# Design review: a minibinder against 8-oxo-dGTP diphosphatase

Target, an 8-oxo-dGTP diphosphatase from Gammaproteobacteria: MKQVLVTAAAILNSKGELLIAKRPDDKHQGGLWEFPGGKVEAGEEILTALDRELFEELGIKTLAAKPLIKVSHDYLDKSVVLDVWVVTEFSGKAEGREGQEVRWIVHSDIDSYTFPAANLPIIEAFKNYIGENLG

Starting design, an 87-residue minibinder: SPHPRFRLLTIIIYDSRGRIIAVHPADLEDIRSWDEIYRVAREKARRAVRLMDIDLSRPLTARIFVEVDGEVRELLGLRSLRAYLAQ

A model of the two together, with the target as the first chain:
């Protein structure tokens, strides 16, 4: 059975805004919003992969991150694991370097954006994180 | 008469503060009885722990839901994950 490990981040800036990205319309699930990230390469540590993907996609360097939630799906023909982190410190100015639209949103506006259904547990975990750390 | 149609089993893992730390849906095929789904659920829970590298030394709890005949039902109420897997 094929197993795919992916890492992603809920990125928060000093104003408490969340960075979200929109897939280009010509890709699978195009037009939906997502948390930035990508596949973990063979032998690559999770946080190394996250930092590499965020630099490639956004041009930022990850300085501090905390675990948020792991989500997996055991399909009949493959398994996918998504290891999601909150990034609380980074350097550089985030911009979509791979054709995606990126947007800083006030975290309380997250429900105004449509994400893939598989990402709904991530949104719930993020809201719990915010309630514990900002309320 | 028709047998129950089980489609999806979802395992949710919580930490000691009640926060969700992991979610594992698993597609189901050829499950034909309630007795069988309880055995499969434990197998899928063990798989979720392996797949996501869940640290069983932590005081974790789990809930398990199953989609059957188009409805979601709770198969396992909030239980110690380690105790459940030891059965």
């Amino acid at each position: 059975m094929k197993q795919v490990l992916v890492t992603a981040a809920a990125i928060l800036n000093s104003k408490g805004e969340l960075l979200i990205a929109k897939r280009p319309d010509d890709k699978h699930q195009g037009g939906l919003w997502e948390f930035p990230g990508g596949k973990v390469e063979a032998g690559e540590e999770i946080l190394t992969a996250l930092d590499r993907e965020l630099f490639e996609e956004l041009g930022i360097k990850t300085l501090a991150a905390k675990p948020l939630i792991k989500v997996s799906h055991d399909y009949l023909d493959k398994s996918v694991v998504l290891d999601v982190w909150v990034v609380t410190e980074f350097s550089g100015k985030a911009e979509g370097r791979e054709g995606q639209e990126v947007r800083w949103i006030v975290h309380s506006d997250i429900d105004s954006y449509t994400f893939p259904a598989a990402n709904l547990p991530i949104i719930e975990a993020f809201k719990n994180y915010i309630g514990e750390n900002l309320g | 008469s028709p047998h129950p149609r089980f489609r999806l089993l979802t395992i949710i893992i919580y930490d000691s503060r009640g926060r969700i730390i992991a979610v594992h849906p698993a597609d189901l095929e050829d499950i034909r009885s309630w007795d069988e789904i309880y055995r499969v659920a434990r197998e899928k829970a063990r798989r979720a722990v392996r797949l996501m590298d869940i640290d069983l030394s932590r005081p974790l709890t789990a809930r398990i839901f199953v989609e059957v005949d188009g409805e979601v039902r709770e198969l396992l109420g909030l239980r110690s994950l380690r105790a459940y897997l030891a059965q």

The site centred on the target strand running from Leu68 to Tyr75. The binder's second strand paired with it, with Ile21, Val23 and Pro25 making backbone hydrogen bonds to target Lys70, Ser72 and Asp74. The binder's first helix brought Lys44, Arg47, Leu51 and Met52 against the same sheet, while its Arg17 and Arg19 formed salt bridges with target Glu132.

All structures and effects on binding here are a model's predictions, not measurements. Each candidate was built on and compared with the parent, meaning the best design up to that point.

## 1. I21H and H24F

The first candidate combined I21H and H24F, and predicted affinity fell. Both edits lay in the pairing strand. His21 lost the backbone hydrogen bond that isoleucine had made with target Lys70. Phe24 rested against target Ser72 and Asp74 but could not reproduce histidine's hydrogen bond to Ser72. Either loss could have mattered, and the starting design remained the parent.

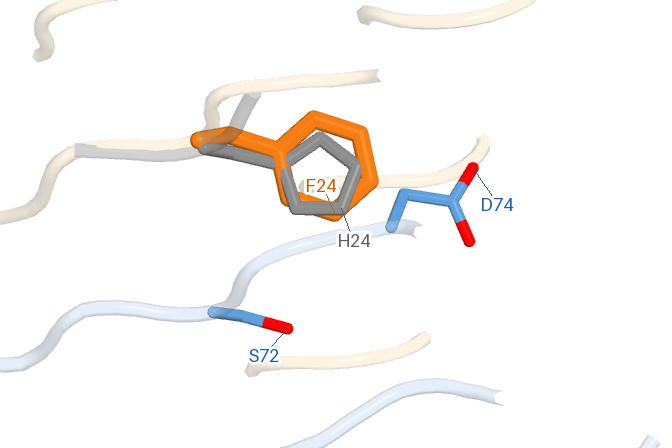
H24F beside target Ser72 and Asp74, with the old side chain in gray, the new one in orange and target residues in blue. The close-ups each come from a single predicted structure, whose polar contacts are dashed; a bond that most other predictions lack is treated as absent in the text.

## 2. A22V

With A22V, predicted affinity dropped. Alanine and valine at this strand position both only grazed target Ile69 and Lys70, and the binder even gained a little packing elsewhere, so the contacts did not explain the decline.

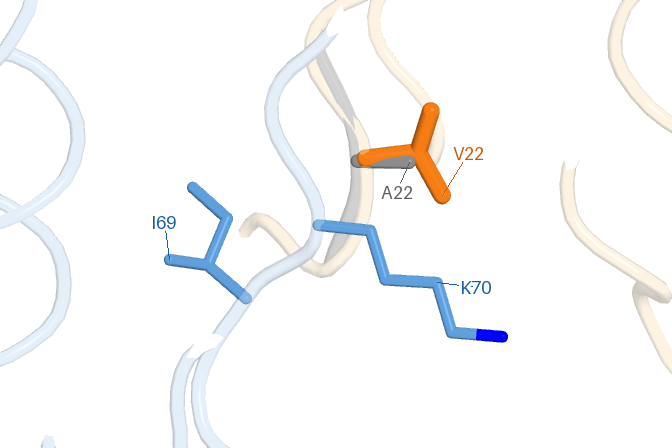
A22V with target Ile69 and Lys70.

## 3. L8E and R47S

Pairing L8E with R47S lowered predicted affinity. Binder loop position 8 stayed at the margin of target His73. In the helix, Arg47 had lain against target Asp74, formed a salt bridge with it and hydrogen-bonded to target Ser79. The short, neutral serine kept none of this, making it the likelier cause, though the edits were not separated.

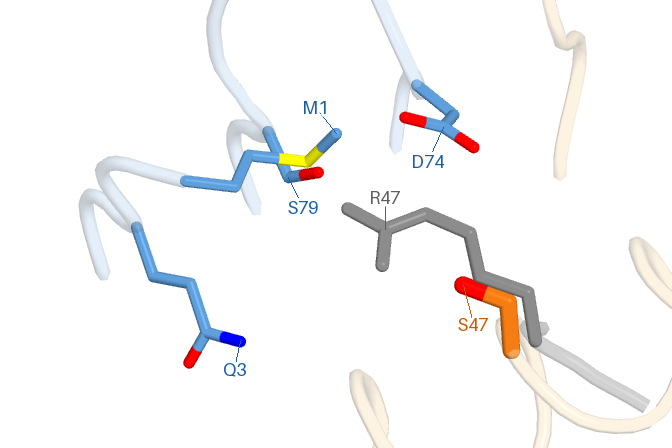
R47S with target Met1, Gln3, Asp74 and Ser79.

## 4. H24E

Predicted affinity fell sharply with H24E. The binder's His24 had hydrogen-bonded to target Ser72 and packed against Asp74, whereas the glutamate variant could not be placed reliably on the target. Losing the imidazole ring was a plausible cause, perhaps compounded by a new negative charge beside Asp74.

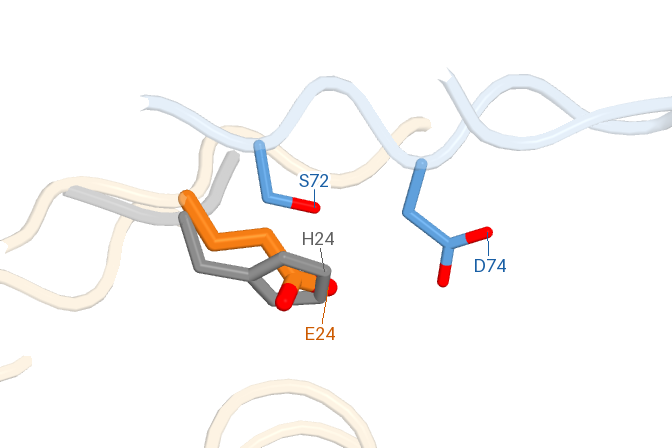
H24E with target Ser72 and Asp74.

## 5. A26D

A26D reduced predicted affinity. This loop alanine had only brushed target Asp74, and aspartate put a like charge close to it. Repulsion probably disturbed the neighbouring binder residues: His24 lost its packing on Asp74, Pro25 its backbone bond to Asp74, and Asp27 its hydrogen bond to target His73.

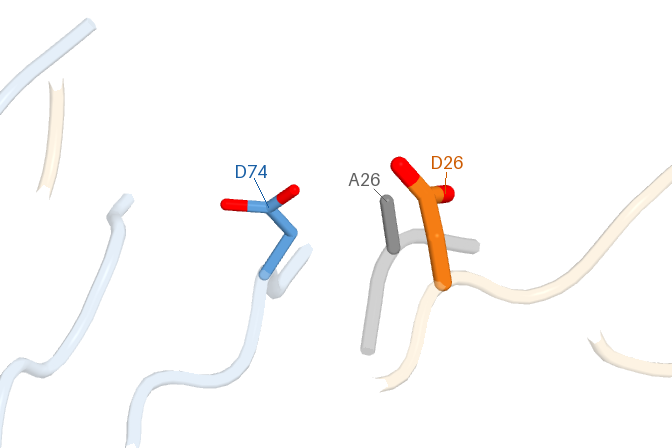
A26D with target Asp74.

## 6. L8Q and R19E

L8Q together with R19E left predicted affinity essentially unchanged, and the parent was kept. Binder position 8 again made little contact. Arg19 had packed against target Asn128 and Glu132 and formed a salt bridge with the latter, which Glu19 replaced with a like-charge approach. Tolerance of this reversal suggested that the loop's salt bridge contributed little, unless L8Q masked the loss.

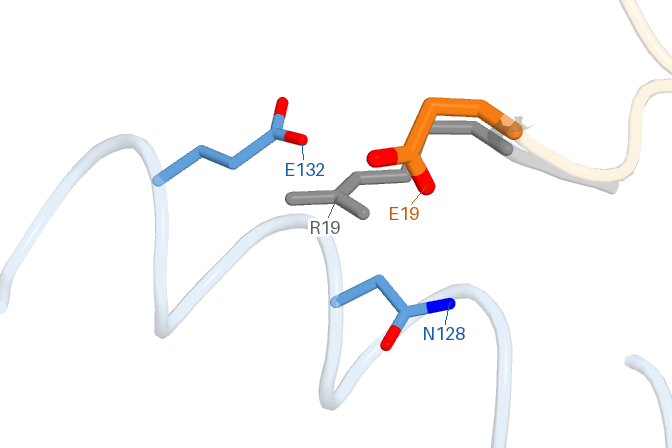
R19E with target Asn128 and Glu132.

## 7. R47A

On its own, R47A brought predicted affinity down. Alanine made no consistent contact with the target, giving up the links to Asp74 and Ser79. This isolated the value of the binder's Arg47, whose long, positively charged side chain apparently suited that acidic, polar patch.

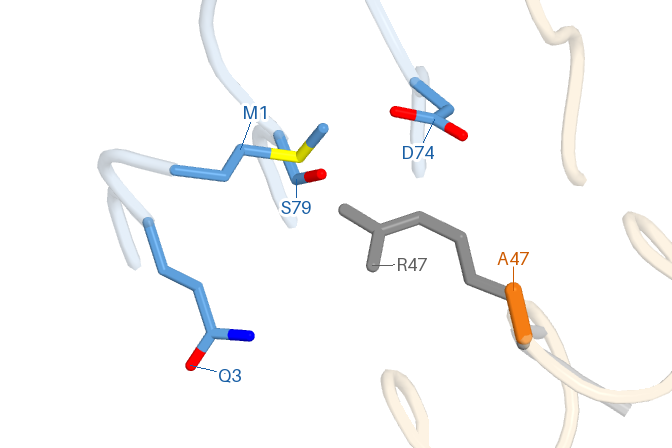
R47A with target Met1, Gln3, Asp74 and Ser79.

## 8. A22D

A22D caused a large fall in predicted affinity. The binder's Ala22 had made only slight contact with target Ile69 and Lys70, and the aspartate variant had no dependable binding mode. Taken with A22V, this hinted at a snug position that disfavoured extra bulk, and charge still more. Aspartate's poor fit in strands may also have contributed.

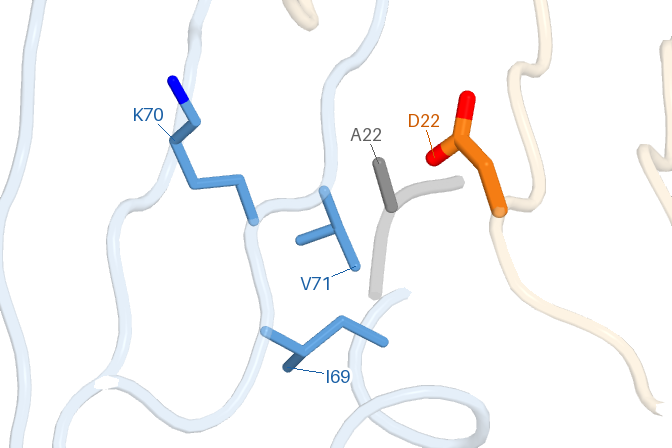
A22D with target Ile69, Lys70 and Val71.

## 9. D53S

Predicted affinity held about level with D53S, so the parent stayed. In the binder loop after the first helix, aspartate and serine each skimmed target Lys70. The negative charge evidently offered little, despite the nearby lysine.

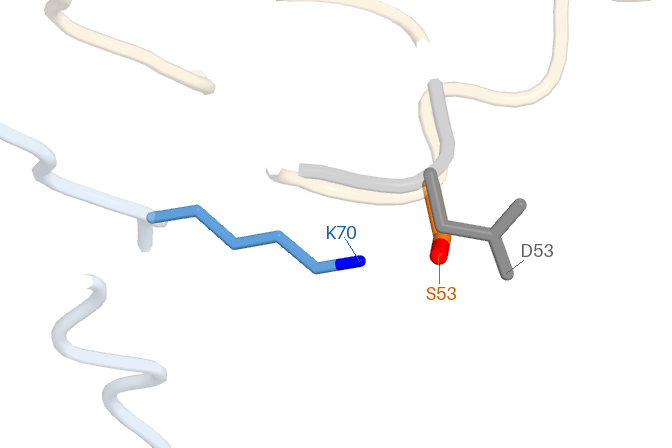
D53S with target Lys70.

## 10. D53R

D53R raised predicted affinity. Where aspartate had hardly reached target Lys70, Arg53 made a backbone-mediated hydrogen bond with it, and binder Pro25 gained packing on target Ser72. Charge pairing with the lysine could not explain this, so the added bond or a subtly better seating was more plausible. This candidate became the parent.

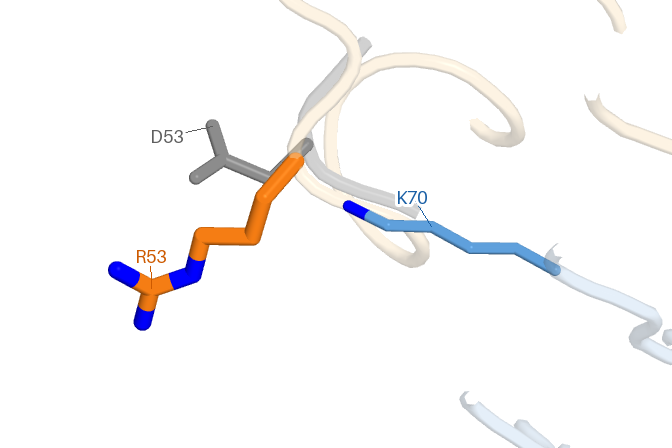
D53R with target Lys70.

## 11. R47S and M52W

When R47S was combined with M52W, predicted affinity fell steeply. The binder's Arg47 had held target Asp74, and Met52 had packed against target Lys70, Ser72 and Val81. No trustworthy complex emerged after the edits. A rigid, bulky tryptophan may not have fitted where flexible methionine did, but its effect was confounded with the loss of arginine.

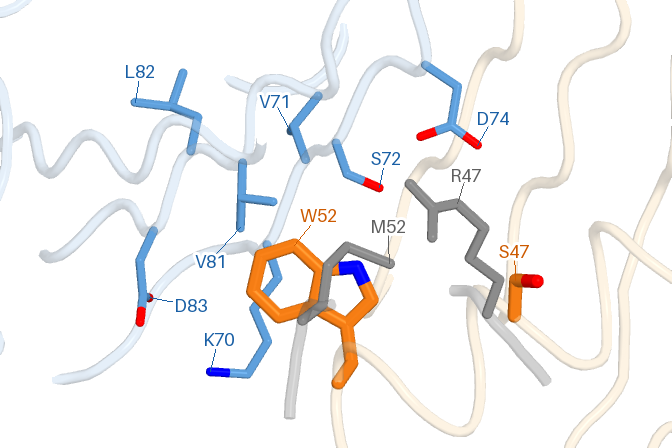
M52W and R47S with target Lys70, Val71, Ser72, Asp74, Val81, Leu82 and Asp83.

## 12. R53E

R53E lowered predicted affinity. The hydrogen bond to target Lys70 disappeared, leaving only a glancing contact like those of aspartate and serine. Arginine, the only residue tried at binder position 53 that made the bond, stayed in the parent.

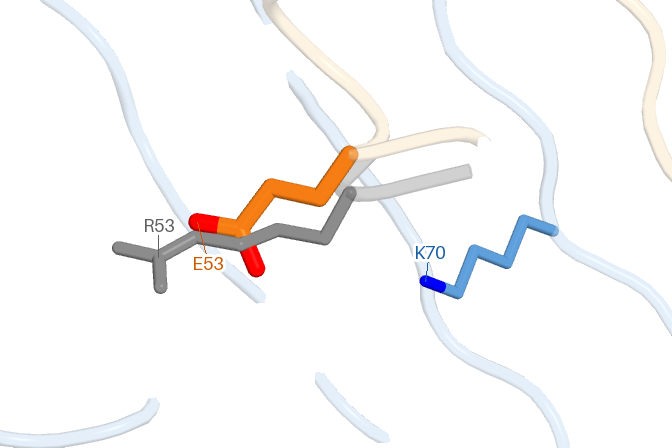
R53E with target Lys70.

## 13. P25S and A26P

Predicted affinity rose with P25S and A26P together. Binder Ser25 kept proline's packing on target His73 and backbone bond to Asp74, and added a backbone bond to Ser72. Proline lacks an amide hydrogen, so replacing it plausibly completed the strand pairing. Pro26 touched Asp74 less than alanine had, but may have stiffened the loop.

Nearby, binder His24 gained a hydrogen bond to target Asp74, and Asp27 gained packing there while losing its bond to His73. Binder Asp27 and Glu29 both left target Leu76. Neither edit could be credited alone, and both entered the new parent.

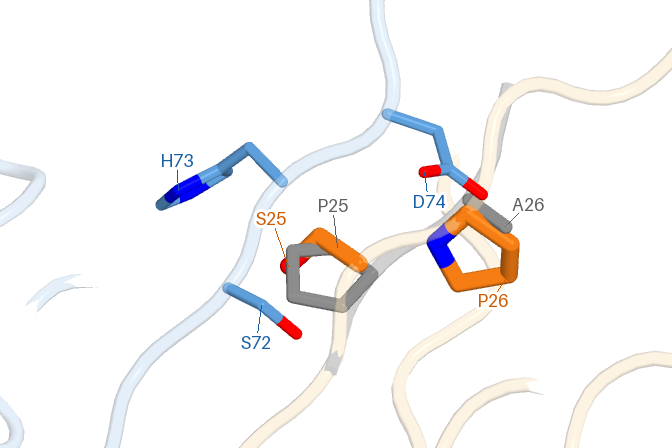
P25S and A26P with target Ser72, His73 and Asp74.

## 14. H24Q and D27W

The combination of H24Q and D27W sent predicted affinity far down. In the parent, His24 had hydrogen-bonded to target Ser72 and Asp74, while loop residue Asp27 lay against target Asp74 and Tyr75. The variant's placement was too uncertain to show which loss mattered.

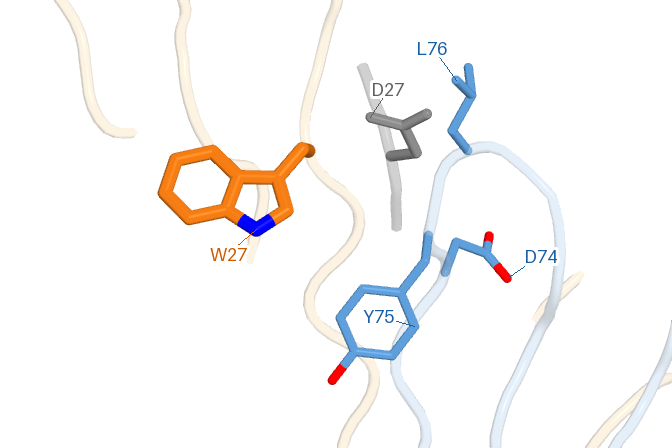
D27W, with the variant laid onto the parent's pose, beside target Asp74, Tyr75 and Leu76.

## 15. H24Q

H24Q alone also produced a large drop in predicted affinity. Again no reliable complex formed, so this edit sufficed to account for the previous result, leaving D27W unresolved. Glutamine is neutral and can hydrogen-bond, yet it did not substitute for histidine. Since the phenylalanine candidate had at least stayed docked, binder position 24 seemed to need a ring's shape as well as polar atoms aimed at target Ser72 and Asp74.

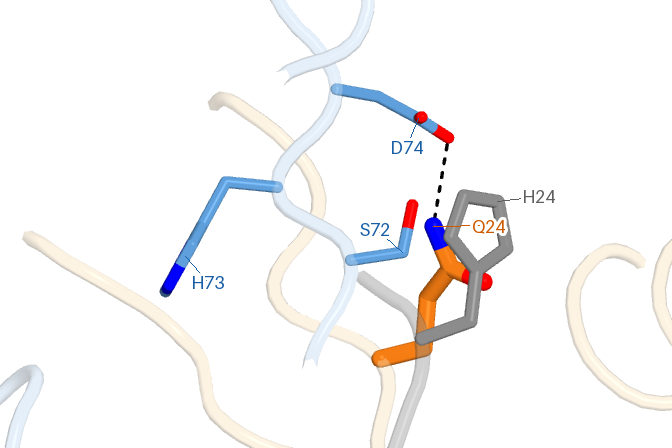
H24Q with target Ser72, His73 and Asp74.

## 16. S25F

S25F increased predicted affinity. Binder Phe25 retained both backbone bonds, to target Ser72 and Asp74, and extended serine's packing on His73 to target Val71 and Pro121. The aromatic ring probably covered a nonpolar patch that serine was too small to reach. The edit was kept.

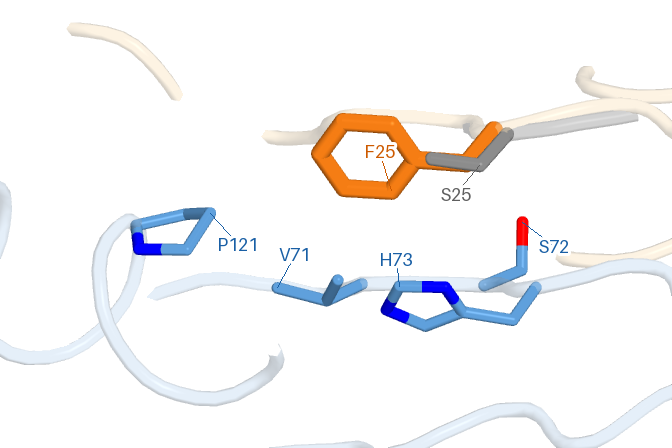
S25F with target Val71, Ser72, His73 and Pro121.

## The resulting design

Candidate 16 was the best overall, with predicted affinity far above the start and a confidently modelled interface. It carried P25F, A26P and D53R, although Arg53's bond to target Lys70 was no longer among its clear contacts.

Final sequence: SPHPRFRLLTIIIYDSRGRIIAVHFPDLEDIRSWDEIYRVAREKARRAVRLMRIDLSRPLTARIFVEVDGEVRELLGLRSLRAYLAQ

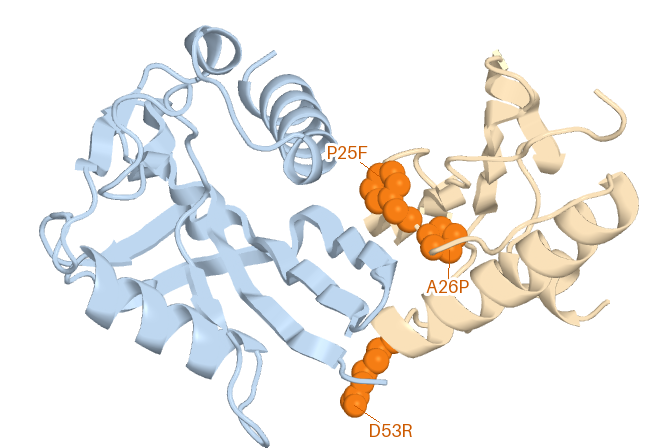
The whole final complex, with the target in pale blue, the binder in pale orange and side chains that differ from the start as orange spheres.

## What this target wants

The predictions favoured a binder strand paired with target Lys70, Ser72 and Asp74 through the backbones of positions 21, 23 and 25. Along that strand, they preferred a small alanine at 22, histidine at 24, and a residue at 25 with both a free backbone amide and an aromatic ring to cover target Val71, His73 and Pro121.

Beyond the strand, they favoured arginine at binder position 47 for target Asp74 and Ser79, and arginine at 53. Binder Leu51 and Met52 supplied packing against the sheet, though neither was tested alone. Proline at 26 was accommodated, and positions 8 and 19 appeared forgiving.

The changes to avoid, by these predictions, were acidic side chains at binder positions 22, 24 and 26, extra bulk at 22, replacement of His24 even by glutamine, and shortening of Arg47.